Substitutions in a minibinder against a phage portal protein

The target is a phage portal protein from unclassified Caudoviricetes, possibly a single domain of it.

Target sequence: MGFFDQFAVDGKKVDGSEENSSVPVASIIPGGTKAVAMIEEVKWDEYQGDRKVKVRWKLASGGFAKRVVFQSIKIFDKDENKAFRAANVLRRLFMLTGAPIPDSEPTDADFAQMVGKMAGISIEIWEMEGKEGNWISEIQPSKGFETVDGEEMPKGNTQPQQGSQQALGGDDDW

Starting minibinder sequence: QNVYEQLMELSRRFKDADSEKEKIELAKQMKQLYKQDPEAFEEFIYALHDLDQDNALDIARVWKLV

Predicted complex (target, then binder):
């Protein structure tokens, strides 16, 4: 019995093939995906004096259920149009979750009241030089929200992925 | 100064830029650094999306113009 035989799983041998040595690709969620998602965490996130609200969403519907997507809400953006849109997204997040809207700057305790709440989210892709990831272009009420499994856009043939999204930026008109 | 740190500094200047022309010039400099060290760029762009996604998306938009 060879050293590698102890690691066999479900009748598959440790054969050194690329197929068996590859991590299952946690592929990006295709652009145009719409799903009901649950908030797992909302917090302030800060780097070198720049602050944003970071939301961890877990998809609850569609072919990509259980996947995680992050949303960044930068209400203190230098660009006042981006800041206005981000502030509107943050207020909308309070409204959609039913968490009490504080009279002052929200604390992490205020954000904690959003955990476990649901919303409909619209997911897009970003692409740069063969790298890609997801971002959230829209949030909506969860009741009656239609789940849509999107289609991945081919690299290099992708039309601009920054459509009607307001709060996350990435479009000149935002 | 390593390439990653240069890219992070350029991204901060990009965010602070007051004009599209300045943003385009900064994106050209980032693209030169990408060509010089693609691995540092990969590390940079994933980090930037974690730290300041709005800026990363705006850079991606301008990137297609240069």
């Amino acid at each position: 019995m060879g050293f590698f035989d102890q690691f066999a799983v479900d009748g598959k041998k440790v054969d050194g093939s690329e197929e068996n040595s590859s991590v299952p690709v946690a592929s990006i969620i295709p652009g145009g995906t719409k799903a009901v998602a649950m908030i797992e965490e909302v917090k302030w996130d800060e780097y070198q004096g720049d602050r944003k609200v970071k939301v961890r969403w877990k998809l609850a519907s569609g072919g990509f259920a259980k996947r995680v997507v992050f949303q960044s809400i930068k209400i203190f953006d230098k660009d006042e149009n981006k800041a206005f849109r981000a502030a509107n997204v943050l207020r909308r997040l309070f409204m959609l979750t039913g968490a009490p809207i504080p009279d002052s700057e929200p604390t992490d305790a205020d954000f904690a009241q959003m955990v476990g709440k649901m919303a409909g989210i619209s997911i897009e892709i970003w692409e740069m030089e063969g790298k890609e990831g997801n971002w959230i272009s829209e949030i909506q009420p969860s009741k009656g929200f239609e789940t849509v499994d999107g289609e991945e856009m081919p690299k290099g043939n992708t039309q601009p992925q920054q459509g009607s999204q307001q709060a996350l930026g990435g479009d000149d008109d935002w | 100064q390593n390439v990653y740190e240069q890219l992070m500094e350029l991204s901060r200047r990009f965010k602070d830029a007051d004009s599209e022309k300045e943003k385009i010039e900064l994106a050209k400099q980032m693209k030169q650094l990408y060509k010089q060290d693609p691995e540092a760029f990969e590390e940079f762009i994933y980090a930037l999306h974690d730290l300041d996604q709005d800026n990363a998306l705006d850079i991606a938009r301008v990137w297609k113009l240069v």

All structures and changes in binding described here are computed predictions, not measurements.

1. Against the starting design, the Y46K+Q53S+A60L variant is predicted to bind more weakly. Position 46 lies in the binder's helix 3, and the other two in helix 4. Neither sequence docks convincingly, so contacts cannot explain the loss. The start remains the working design.

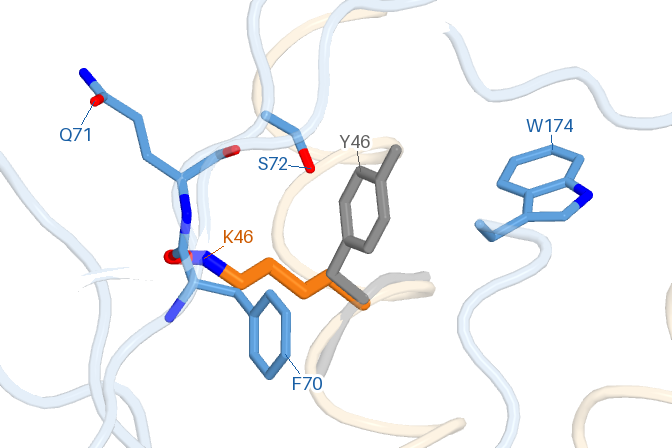
Y46K near target F70, Q71 and S72, with the old side chain in gray, the new one in orange and target residues in blue. In every panel, a dashed line is a polar contact in that particular model; the text follows the consensus of the predictions, so the two can differ.

2. What H49F+L51Y+D58E does is leave predicted binding about where it was. It puts new aromatic rings on helix 3 and lengthens an acid on helix 4. The binding mode is still uncertain, and the substitutions are not kept.

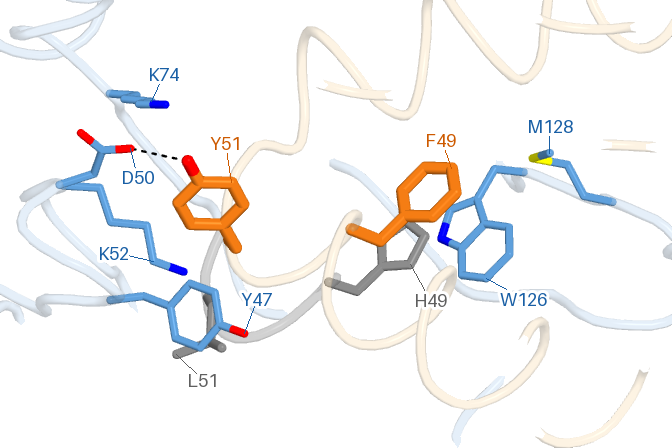
L51Y and H49F, with target Y47, D50, K52, K74, W126 and M128.

3. F41Y+I45Q+A60E is classed as affinity-reducing in the prediction. All three substitutions make hydrophobic positions on helices 3 and 4 more polar. That could weaken a binding face, but there is no reliable model of the complex to check this against. The variant is dropped.

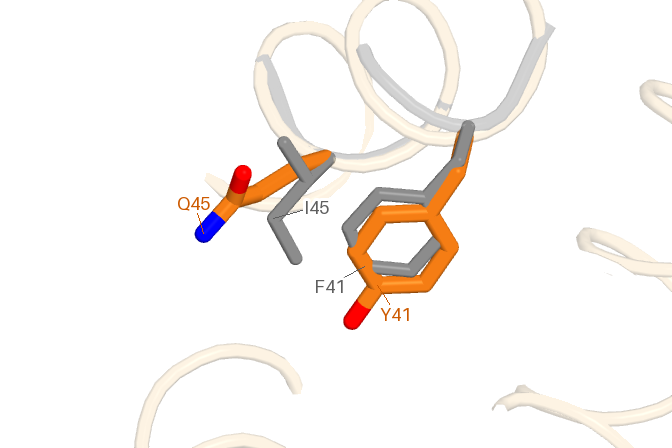
I45Q and F41Y, with no target residue near enough to be drawn.

4. Compared with the working design, the E42K variant is expected to bind more weakly. A negative charge on helix 3 becomes positive, which suggests that a cation is unwelcome here, though neither model is certain enough to identify a partner. Binder E42 stays.

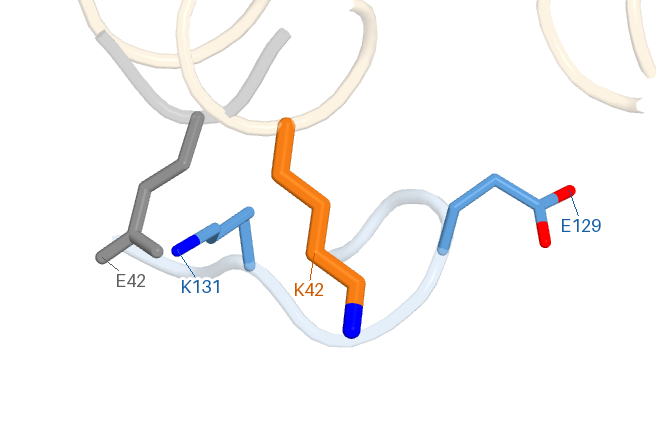
E42K, with target E129 and K131.

5. What D58E+W63Y does is boost predicted binding. A credible binding mode now appears. On helix 4, binder Y63 rests against target M128 and E129 and hydrogen-bonds to E129, while binder E58 only grazes target K82. Tyrosine suits such a site, offering a ring for methionine and a hydroxyl for glutamate, although the two substitutions are not separated here. This variant becomes the working design.

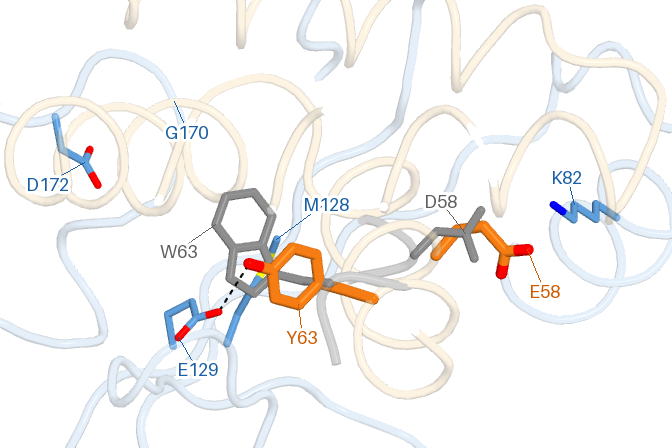
W63Y and D58E, with target K82, M128 and E129.

6. Q53F+L57S comes out as roughly affinity-neutral in the model. Binder L57 lies against target W126 and W135, and serine gives up that contact. Meanwhile position 53, where glutamine only brushes the target, gains a phenylalanine that reaches both tryptophans, and the binder shifts. One hydrophobic side chain plausibly stands in for the other. The pair is not kept.

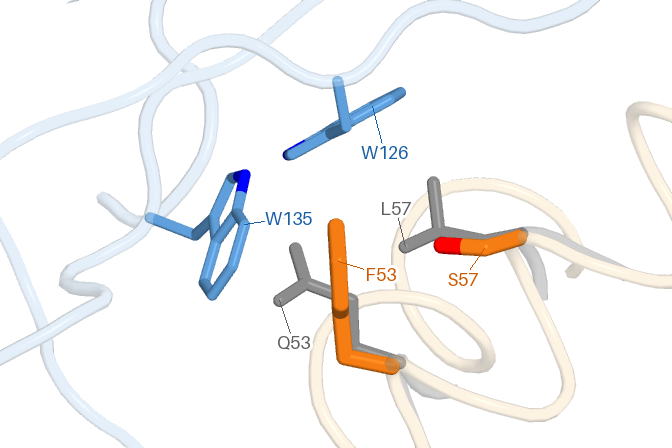
Q53F and L57S, with target W126 and W135.

7. Next to the working design, the A60R variant is predicted to bind more weakly. Binder A60 sits just within reach of target E127 and M128, and with arginine the complex is no longer modelled reliably. Despite the nearby glutamate, a long, charged side chain seems a poor fit, so alanine stays.

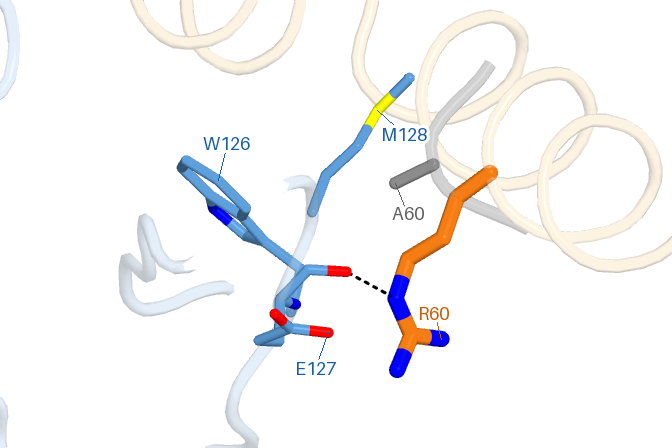
A60R, with target W126, E127 and M128.

8. The effect of Y46F+L57T+I59V is to reduce predicted binding. In the working design, binder Y46 contacts target W126 and K131, L57 covers target W126 and W135, and I59 meets target M128. Each replacement is smaller, and the variant has no well-defined placement. Thinner packing is a likely cause, but no single substitution can be blamed. None is kept.

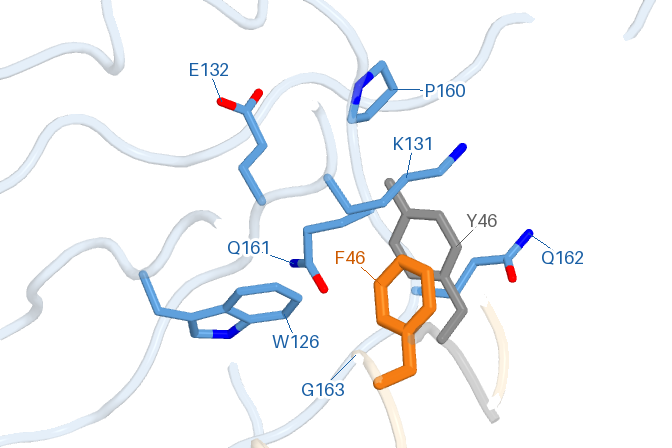
Y46F, with target W126, K131 and E132.

9. E42Q+Y46W falls in the affinity-reducing class, as computed. Binder E42 forms a salt bridge with target K131, and binder Y46 leans on that lysine and on target W126. The variant removes the charge and enlarges the ring together, and its docking becomes uncertain. Either change could be responsible, and both are dropped.

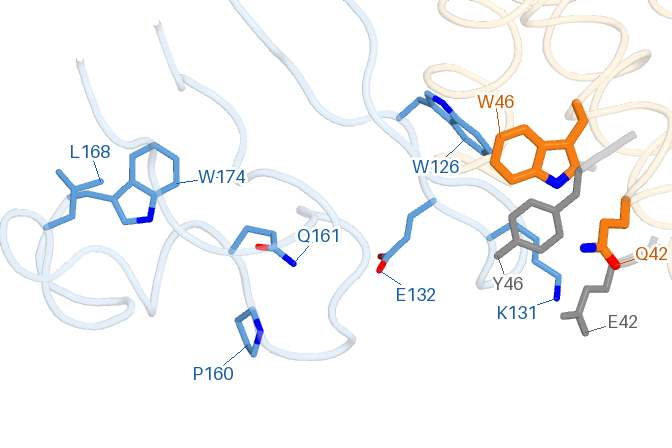
Y46W and E42Q, with target W126, K131 and E132.

10. Set against the working design, the L51I+A56L+E58D variant is predicted to bind far more tightly. Binder A56 has no lasting contact, whereas L56 reaches target W126. Restoring the original D58 turns a glancing contact with target K82 into a salt bridge. Binder I51 lies against target Y47 as leucine did, though a backbone hydrogen bond to target K52 is absent from this model.

The binder also shifts: its Y46 hydrogen-bonds to the backbone of target E132, its K15 meets target K78, and its D52 exchanges one like-charged neighbor, target D50, for another, target D77. Added packing and better charge pairing probably contribute, in unknown shares. All three substitutions enter the working design.

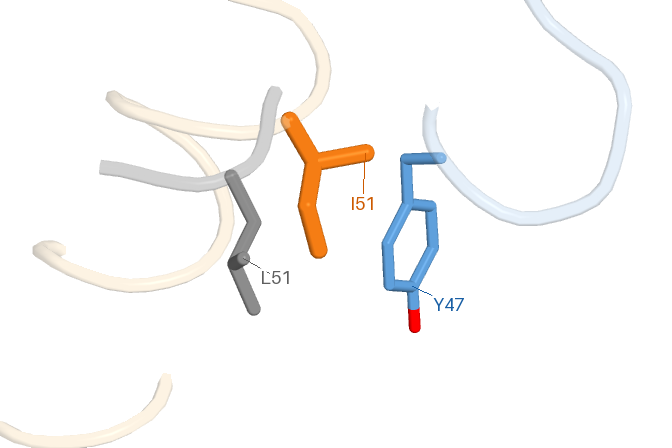
L51I, with target Y47.

11. What A60V does is raise predicted affinity. Where alanine only skims target E127 and M128, valine packs against target W126 and M128. The binder settles differently too, with its R12 and K15 on helix 1 engaging target Q48, and K15 moving from target K74, D77 and K78 to target D50.

A compact hydrophobic group appears to fill spare room at position 60. Arginine fared worse here, as did leucine and glutamate, though those two came with other substitutions in the starting design. V60 joins the working design.

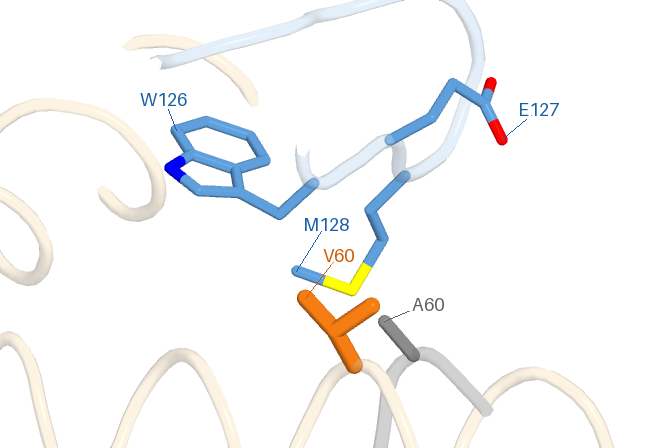
A60V, with target W126, E127 and M128.

12. I45Y+D54Y+L57W ranks as strongly affinity-reducing in the prediction. Binder I45 nestles among target W126, M128 and K131, and L57 against target W126 and W135. Binder D54 hydrogen-bonds to target S72 and touches target K74. With large rings at all three positions, no dependable binding mode remains, possibly because the interface is overcrowded. The variant is discarded.

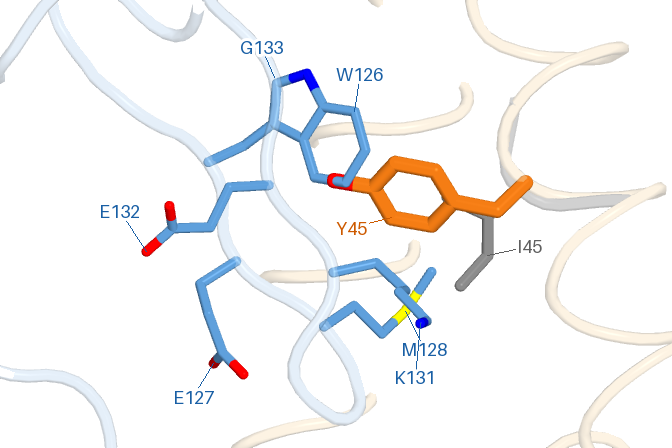
I45Y overlaid on the working design's pose, with target W126, M128 and K131.

13. Relative to the working design, the Y63W variant is expected to bind more weakly. Tryptophan keeps the packing on target M128 and E129 and the hydrogen bond to E129. The losses lie elsewhere: binder K15, F41 and I45 no longer pack against target D50, E129 and K131, respectively. The larger ring may disturb how the binder seats. This isolated reversal supports a role for tyrosine in variant 5, and Y63 stays.

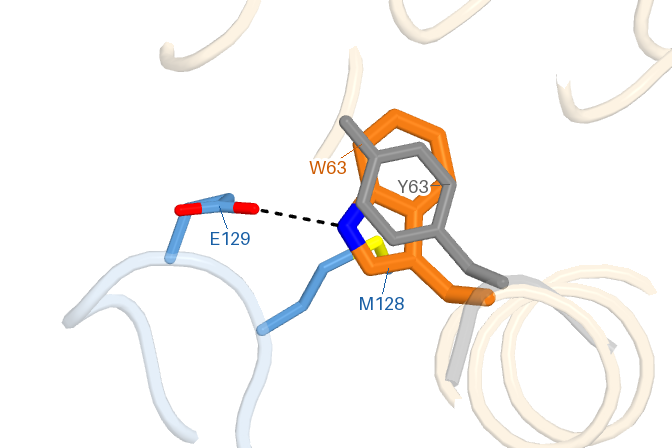
Y63W, with target M128 and E129.

14. What E42W does is leave modelled binding essentially unchanged. The salt bridge to target K131 disappears, but tryptophan still lies along that lysine and adds a hydrogen bond to the backbone of target E129. The trade seems even, so the salt bridge is replaceable. The earlier loss with E42K may reflect repulsion from target K131. The working design keeps E42.

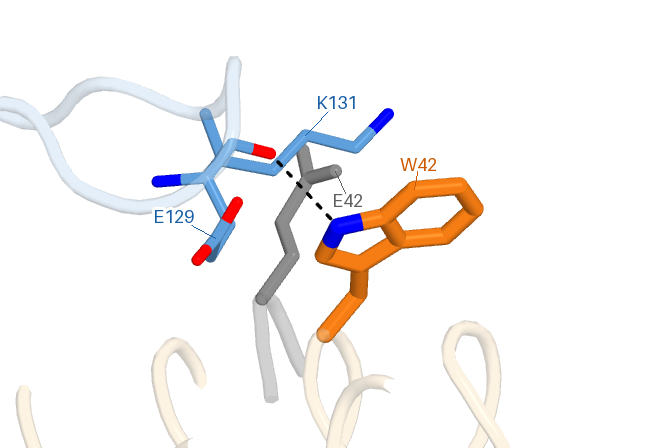
E42W, with target E129 and K131.

15. I45A+H49Y is classed as affinity-reducing by prediction. Alanine at 45 still touches target W126 but loses target M128 and K131. Tyrosine at 49 stays against W126, exchanging histidine's hydrogen bond to it for one to the backbone of target N134. The binder shifts, and its helix 1 leaves target Q48 and D50. Lost packing at 45 is a plausible cause, though it is not isolated. Neither substitution is kept.

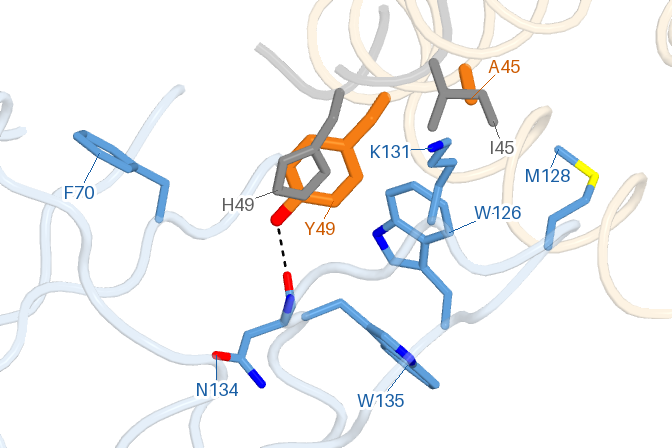
H49Y and I45A, with target W126, M128, K131 and N134.

16. Versus the working design, the F41M+L57M variant is predicted to bind far more weakly. Binder M41 keeps phenylalanine's contact with target M128 but loses target E129, and binder Y46 loses its hydrogen bond to the backbone of target E132. Binder M57 still meets both target tryptophans. These modest changes do not fully explain so large a drop, though flexible methionines may fit less snugly. The pair is dropped.

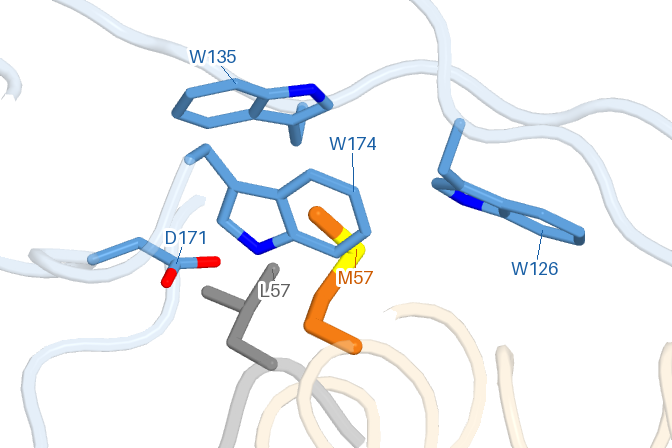
L57M, with target W126 and W135.

17. What L57A does is cut predicted binding sharply. Alanine removes most of the side chain that covers target W126 and W135, and the model no longer places the binder with confidence. This single substitution points to leucine as an anchor. Serine was tolerated in variant 6, but there F53 reached the same tryptophans. L57 stays.

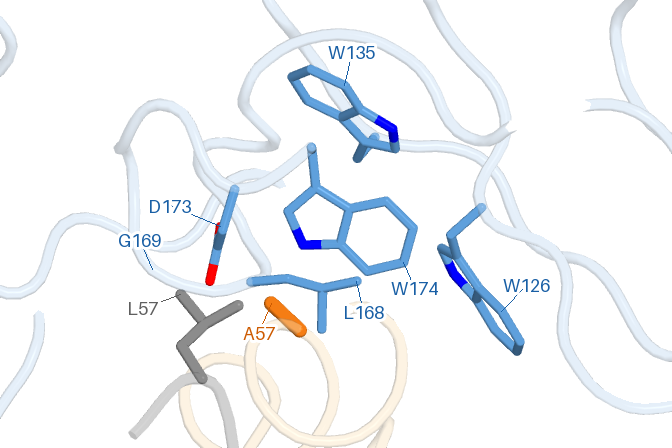
L57A, with target W126 and W135.

18. K15R+E42D+Y63R is computed to be strongly affinity-reducing. Binder K15 hydrogen-bonds to target Q48 and forms a salt bridge with target D50, E42 pairs with target K131, and Y63 contacts target M128 and E129. Positions 15 and 42 keep their charges but change reach, and 63 loses its ring. The variant has no trustworthy binding mode, suggesting that suitable charges alone are not enough, though the three effects cannot be separated. It is not kept.

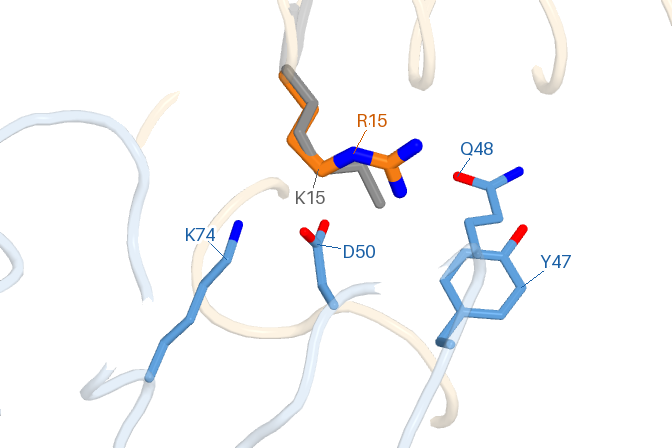
K15R overlaid on the working design's pose, with target Y47, Q48, D50 and K74.

The best design overall is variant 11, which differs from the start by L51I+A56L+A60V+W63Y. It is predicted to bind far more tightly than the start, with a confidently modelled interface.

Final sequence: QNVYEQLMELSRRFKDADSEKEKIELAKQMKQLYKQDPEAFEEFIYALHDIDQDNLLDIVRVYKLV

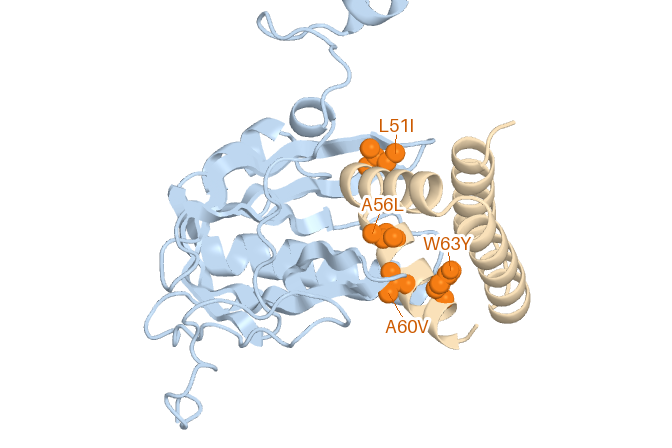
The final complex, with the target in pale blue, the binder in pale orange and side chains that differ from the start as orange spheres.

The predictions favor a binder that covers target W126, M128 and W135 with well-fitted hydrophobic side chains from helices 3 and 4. The clearest evidence, from single substitutions, is for leucine at binder position 57, valine at 60 and tyrosine at 63, which also hydrogen-bonds to target E129. Binder F41, I45, Y46, H49, L56 and I59 complete this patch, and I51 rests on target Y47, although these positions were changed only in combinations.

Around that core, the favored design pairs binder K15 with target D50, binder D58 with target K82 and binder E42 with target K131, where tryptophan serves about equally well. Hydrogen bonds link binder Y46 to the backbone of target E132, binder H49 to target W126, and binder D54 to target S72.

The predictions argue against shrinking position 57 without replacing its packing, placing arginine at 60 or lysine at 42, enlarging 63 to tryptophan, and crowding several large rings into the interface at once.